A tryptophan on one helix of the target, the STAS/SEC14 domain-containing protein of Desulfomonile tiedjei, was the most distinctive residue of the site: side chains from the second and third helices of a 76-residue minibinder gathered around its ring. All structures and binding effects were computed, not measured.

Target sequence: MIEILDRSEGNILAVRAINKLTEEDYENVLIPKLEALIQTHGSARFLFFMDKDFGGWTSGGFWDYAKFGTKHQNDFDKVAAVGGPKWLEQWMKFKSYFVRAQIKTFPVESLEEAWTWIKS

Starting binder: GEEKEEKLLDKVIELVAKAYPDAEAKKEFEKRVKELKKHAKPSQFPLVAADLIGAAAAANGISDEEVEALMAEAMQ

Computed backbone of the complex, before any changes:
């Protein structure tokens, strides 16, 4: 489930991920909002907060994420991942070589640092 | 260039397919691979390869160490 954070502004979408992220979360919430920001501003910034109650992805949820990422390979300025599983840091580091976005990961307790960075 | 990216993706498809536990899961994986490749340019195949590894990790089909090893191999 996705909670849109009140700190979202301009071309920045900030969300809190709760329990499992599903196909419906991507199709009904994330994709429409991010595509609208890309269309309006030419690019988007995305802060993805995986708090203590984050439970990962459903199978369909991750595949929708993959399709969306490929479609918009160069449409992001900055992407921040806060918290999340250990493997995600290595995975995002690898992807950073193939996209134009600056990508950073932050420990779960460092949401304020991530917020300062995504605005800079 | 593009020949290298295609060989990378083919290698990753082969390695990741082994992580799926049964024939039905492998069939679903192959269906998803075809869909991703259909909409990707060859220059995007390293991203597709990363996404295949991520999908297996998200499904708990491979360990953190296996993710690291596959990513390191993909960089070669």
């Amino acid at each position: 489930m996705i909670e849109i954070l009140d700190r979202s502004e301009g071309n920045i979408l900030a969300v809190r991920a709760i329990n499992k992220l599903t196909e419906e979360d991507y199709e009904n919430v994330l994709i429409p909002k991010l595509e609208a920001l890309i269309q309006t501003h030419g690019s988007a910034r995305f802060l993805f907060f995986m708090d203590k109650d984050f439970g990962g992805w459903t199978s369909g949820g991750f595949w929708d994420y993959a399709k969306f990422g490929t479609k918009h390979q160069n449409d992001f300025d900055k992407v921040a991942a806060v918290g999340g599983p250990k493997w995600l840091e290595q995975w995002m580091k690898f992807k950073s070589y193939f996209v134009r976005a600056q990508i950073k990961t932050f420990p779960v307790e460092s949401l304020e640092e991530a917020w300062t960075w995504i605005k800079s | 260039g593009e020949e290298k990216e295609e060989k990378l993706l083919d290698k990753v498809i082969e390695l990741v397919a082994k992580a799926y536990p049964d024939a039905e899961a492998k069939k679903e994986f192959e269906k998803r691979v075809k869909e991703l490749k259909k909409h990707a340019k060859p220059s995007q195949f390293p991203l597709v390869a990363a996404d295949l590894i991520g999908a297996a990790a998200a499904a708990n089909g491979i360990s953190d160490e296996e993710v690291e090893a596959l990513m390191a191999e993909a960089m070669q």

That tryptophan, W63, belonged to an aromatic target surface that also included F62, W87, W91, F94 and F98, interrupted by polar T70, Q73 and K95. Binder helix 3 lay across it, flanked by helices 2 and 4. Each design added mutations to the template, meaning the best binder so far.

## Design 1: Y20W, E35R, A58E

Binder Y20 and E35 only grazed target W63 and K67, respectively, while A58 rested against F62 and W87. The variant was predicted to bind less strongly than the template. W20 and R35 made no lasting contact, and E58 exchanged target F62 for W57. A carboxylate among aromatic rings may have been costly to desolvate.

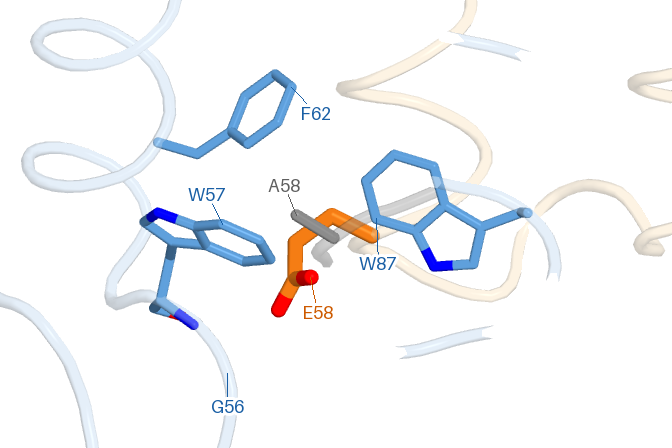
A58E beside target W57, F62 and W87, with the old side chain gray, the new one orange and target residues blue. The close-ups each come from a single predicted structure, whose polar contacts are dashed; the text follows the consensus of the predictions, so the two can differ.

## Design 2: L36Q, D51L, G54M

On helix 2, L36 touched target W63, A66 and K67. On helix 3, D51 met target A66 and formed a salt bridge with K95, while G54 skimmed F62, W87 and W91. In the predictions, this mutant looked like a large step backward. No reliable pose emerged, perhaps because the salt bridge was removed and methionine needed room that glycine had not.

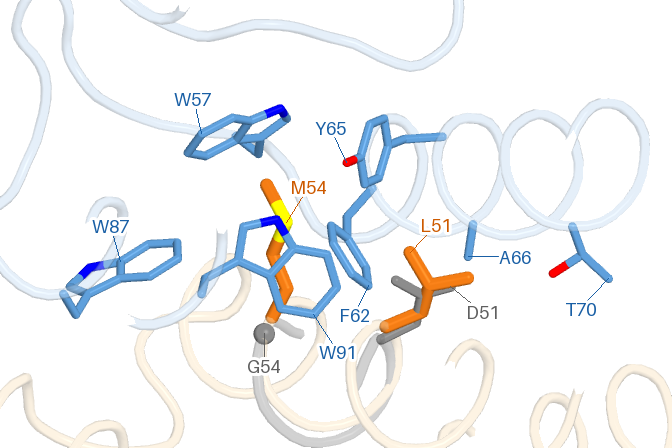
D51L and G54M among target F62, Y65, A66, T70, W87 and W91.

## Design 3: L52W, A57R

On helix 3, L52 lay against target W63, and A57 against W87. In the modelled complex, the variant bound less favorably than the template. Both replacements kept their partners, but binder L36, A55 and D64 lost target A66, F62 and K86, respectively. Although binder D51 gained a hydrogen bond to T70, the added bulk may have disturbed the wider fit.

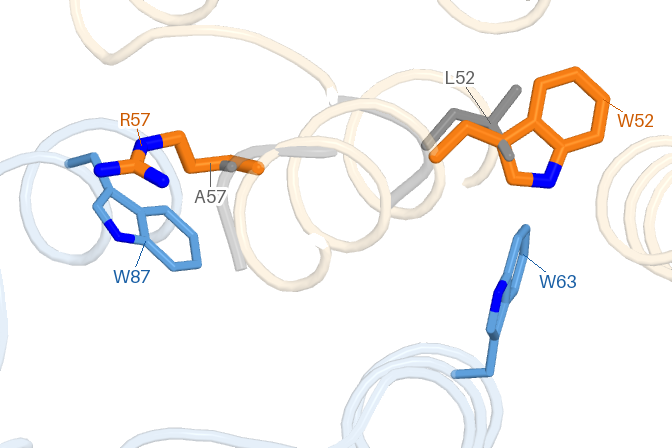
L52W and A57R with target W63 and W87.

## Design 4: E35D, P46A, E68I

Binder E35 brushed target K67, P46 met F98, and E68 met Q90. Placed in the template, these mutations seemed unfavorable to predicted binding. A46 and I68 kept those partners, but contacts with target A66 and F62 were lost elsewhere. Removing a rigid proline early in helix 3 may have altered how the helix sat.

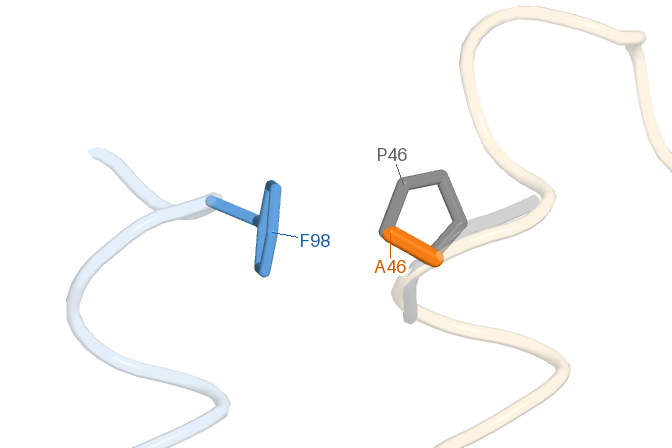
P46A beside target F98.

## Design 5: R32Q, L36A, A57P

Binder R32 and L36 both covered target W63, with L36 also reaching A66 and K67; A57 touched W87. The variant's computed binding fell far short of the template's. Q32 and P57 made no stable contact, and A36 retained only W63. The shorter side chains probably thinned the packing, while proline, lacking a backbone amide hydrogen, may have distorted helix 3.

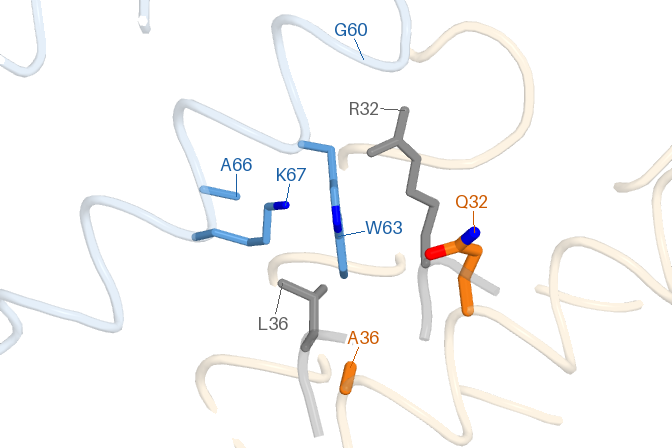
L36A and R32Q near target W63, A66 and K67.

## Design 6: R32M, A57D

Binder R32 and A57 leaned on target W63 and W87, respectively. Once both mutations were introduced, the predicted interaction weakened sharply. The binder could not be placed with confidence, so contacts offered no explanation. Aspartate, charged and a poor helix former, plausibly suited the position beside W87 badly.

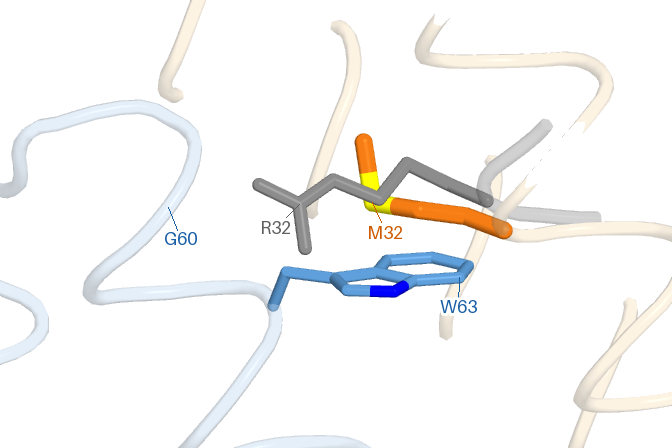
R32M near target G60 and W63.

## Design 7: F29Y, R32H, E35Y

On helix 2, F29 and R32 contacted target W63, and E35 grazed K67. The variant was predicted to bind about as strongly as the template, which was retained. Y29 and H32 stayed on W63, suggesting that these rings could serve there. Y35 gained packing against target K67, perhaps offset by contacts lost at T70 and K86.

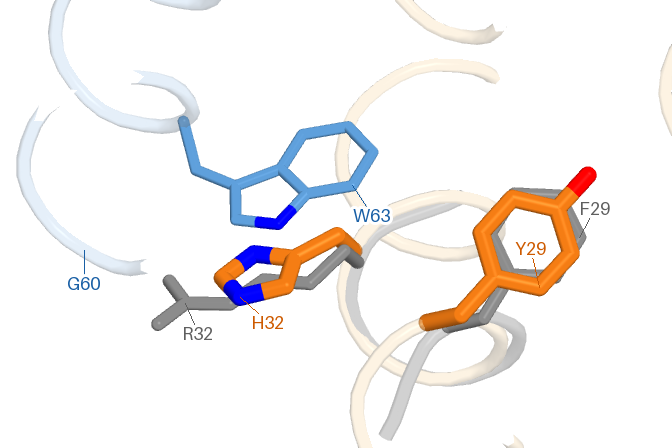
R32H and F29Y near target G60 and W63.

## Design 8: R32I, L36V, A58V

Binder R32 touched target W63, L36 spanned W63, A66 and K67, and A58 met F62 and W87. As modelled, the mutant looked like a step backward. V58 added target W57 and I32 kept W63, but V36 no longer reached A66 or K67. Shorter, β-branched residues on helix 2 may have outweighed any gain at position 58.

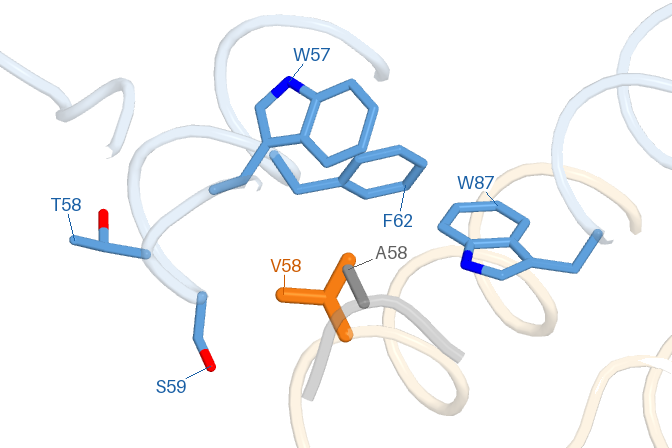
A58V among target W57, F62 and W87.

## Design 9: V33A, D51H, M71S

Binder V33 had no persistent contact, D51 touched target A66 and paired with K95, and M71, on helix 4, lay against W91 and F94. In the modelled complex, the variant bound more favorably than the template and replaced it.

H51 nestled among target A66, G69, T70, W91 and K95, hydrogen bonding to T70, K95 and the A66 backbone. Binder A33 grazed W63, S71 kept F94, and I53 now reached W91 and F94. Histidine's combination of a flat ring and polar nitrogens probably suited this mixed pocket, although its effect was not isolated.

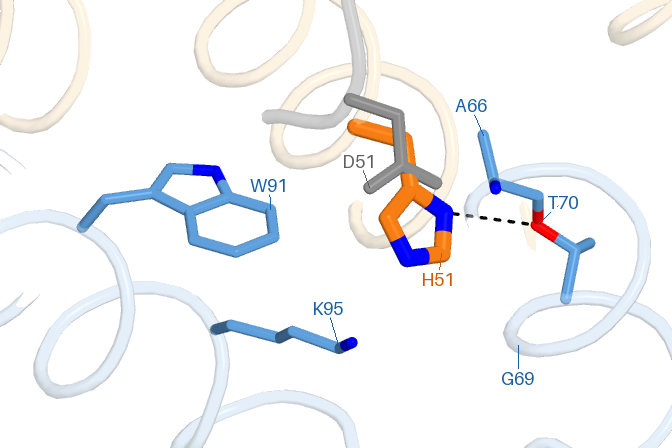
D51H among target A66, G69, T70, W91 and K95.

## Design 10: A58V, A59E

Late in helix 3, A58 touched target F62 and W87, whereas A59 had no steady partner. Placed in the template, the pair seemed favorable to predicted binding and was carried forward. V58 again added target W57, and E59 hydrogen bonded to target S59 and W63. Valine plausibly filled an aromatic recess while glutamate accepted bonds at its edge. Either could have driven the gain.

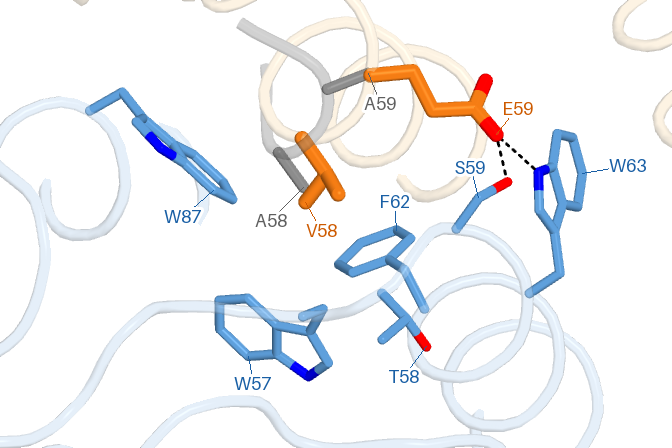
A58V and A59E with target W57, S59, F62, W63 and W87.

## Design 11: L47V, V48A, A55V

Along helix 3, L47 contacted target Q73, K95, F98 and V99, V48 skimmed T70, and A55 met F62 and W63. The variant outperformed the template in predicted binding, and all three mutations were kept.

V47 traded target F98 for T70, while A48 and V55 retained their partners. Elsewhere, binder L8 reached F98, L36 moved from A66 to T70, and the S43 backbone replaced Q44 in bonding to Q73. Trimming one part of the helix and enlarging another may have let it settle more snugly.

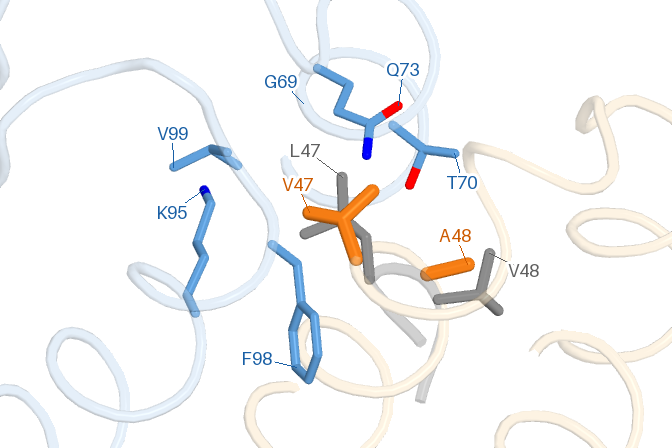
L47V and V48A near target T70, Q73, K95, F98 and V99.

## Design 12: F29M, R32E, E59Y

Binder F29 and R32 lay against target W63, while E59 hydrogen bonded to W63 and S59. With these mutations introduced, the computed interaction weakened greatly. E32 still touched W63, but M29 only grazed it, and Y59 scarcely reached target S59. Losing both aromatic packing and hydrogen bonds around the tryptophan was the likely cause.

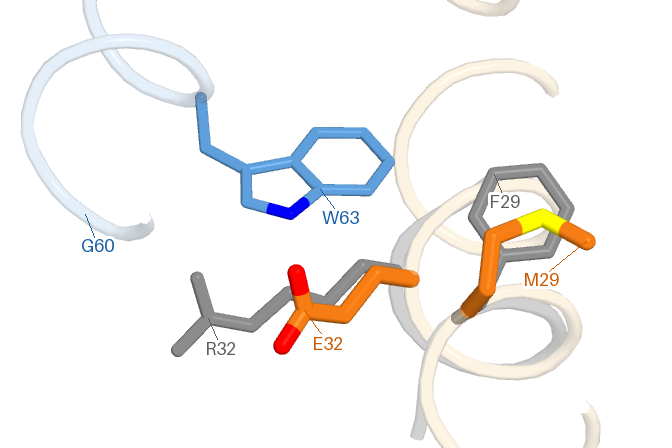
R32E and F29M near target G60 and W63.

## Design 13: H51L, G54Y, V55W

Binder H51 bonded to target A66, T70 and K95, G54 skimmed F62, W87 and W91, and V55 met F62 and W63. The variant was predicted to bind far less strongly than the template, and no dependable pose was found. Leucine could not supply histidine's hydrogen bonds, and the large rings probably overfilled the center of the interface.

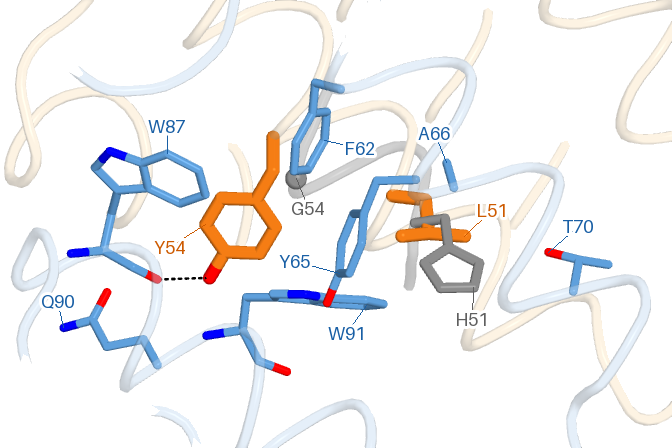
H51L and G54Y among target F62, Y65, A66, T70, W87 and W91.

## Design 14: D64A, A72K

On helix 4, D64 touched target K86 and W87, and A72 had no lasting contact. In the predictions, the mutant looked like neither gain nor loss, and the template stood. A64 kept the same partners and K72 found none, suggesting that the charge at position 64 mattered little.

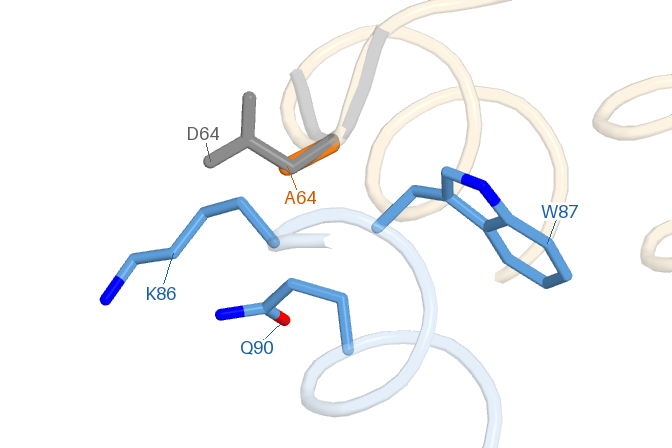
D64A beside target K86, W87 and Q90.

## Design 15: V58I, E59L

Binder V58 sat among target W57, F62 and W87, and E59 bonded to S59 and W63. The variant underperformed the template by a wide margin in predicted binding. I58 kept its aromatic neighbors, whereas L59 touched target S59 without hydrogen bonding. The missing bonds were the likelier cause, though crowding by isoleucine could not be excluded.

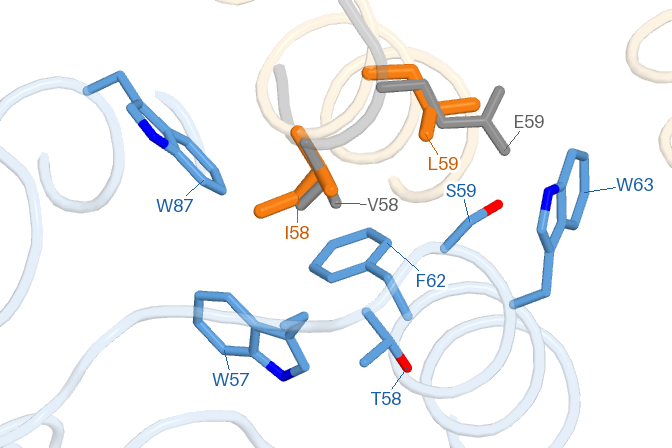
V58I and E59L with target W57, S59, F62, W63 and W87.

## Design 16: A48D, I53F

Binder A48 brushed target T70, and I53 rested on W91 and F94. In the modelled complex, the variant bound far less favorably than the template. D48 gained a hydrogen bond to T70, but F53 lost W91 and binder L36 lost T70. The new bond may not have repaid the cost of partly burying a charge and accommodating a rigid ring.

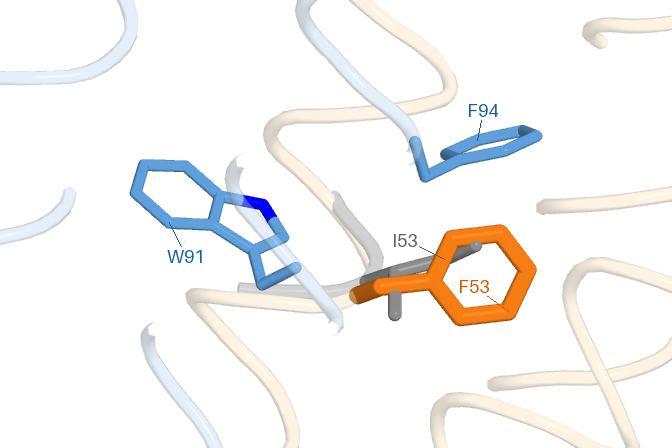
I53F beside target W91 and F94.

## Design 17: R32E, V55T, D64E

Binder R32 touched target W63, V55 met F62 and W63, and D64 met K86 and W87. Once these mutations were introduced, the predicted interaction weakened severely. None of the new residues held a steady contact, and binder H51 lost its bond to the target A66 backbone. Charge reversal and a new hydroxyl near W63 may have shifted the whole binder.

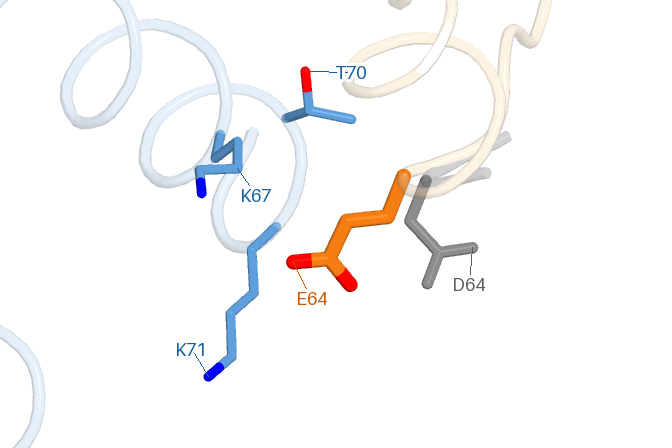
D64E with target K67, T70 and K71, the old binder superimposed on the new pose.

## What the predictions favored

Design 11 was the best overall, carrying V33A, L47V, V48A, D51H, A55V, A58V, A59E and M71S. Its interface was modelled with confidence, and its predicted binding far exceeded that of the starting binder.

Final binder: GEEKEEKLLDKVIELVAKAYPDAEAKKEFEKRAKELKKHAKPSQFPVAAAHLIGVAAVENGISDEEVEALSAEAMQ

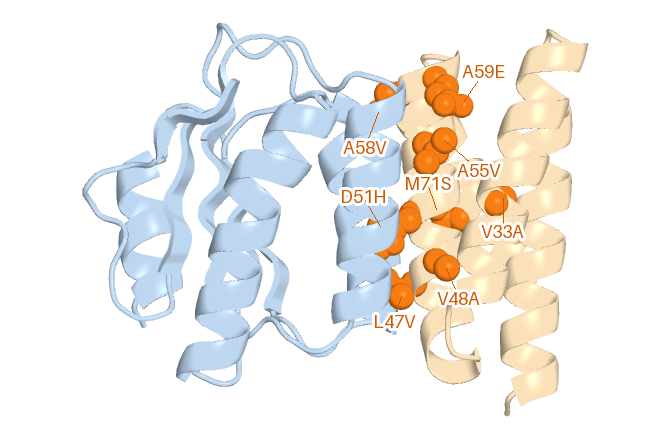
The final complex, with the target pale blue, the binder pale orange and side chains that differ from the start as orange spheres.

The predictions favored a binder whose helix 3 combined compact hydrophobic residues with well-placed polar ones. Valines at 55 and 58 met the target's aromatic patch around F62, V47 lay against T70, Q73, K95 and V99, and I53 covered W91 and F94. H51 hydrogen bonded to target A66, T70 and K95, and E59 to target S59 and W63. On helix 2, the favored arrangement placed an aromatic residue at 29 and arginine, or possibly histidine, at 32 against W63, with leucine at 36 reaching K67. Binder positions 64 and 72 tolerated alanine and lysine, respectively.

The predictions disfavored designs with bulky residues at binder positions 52 to 55 beyond those described, replacements for A57, leucine at 51, hydrophobic residues larger than alanine at 59, or acidic residues at 32, 48 or 58. Because mutations always came in groups, these preferences remained inferences. Together they pointed to a closely seated helix, small at 54 and 57, that offered modest nonpolar side chains to the target's rings and hydrogen-bonding partners to its polar groups.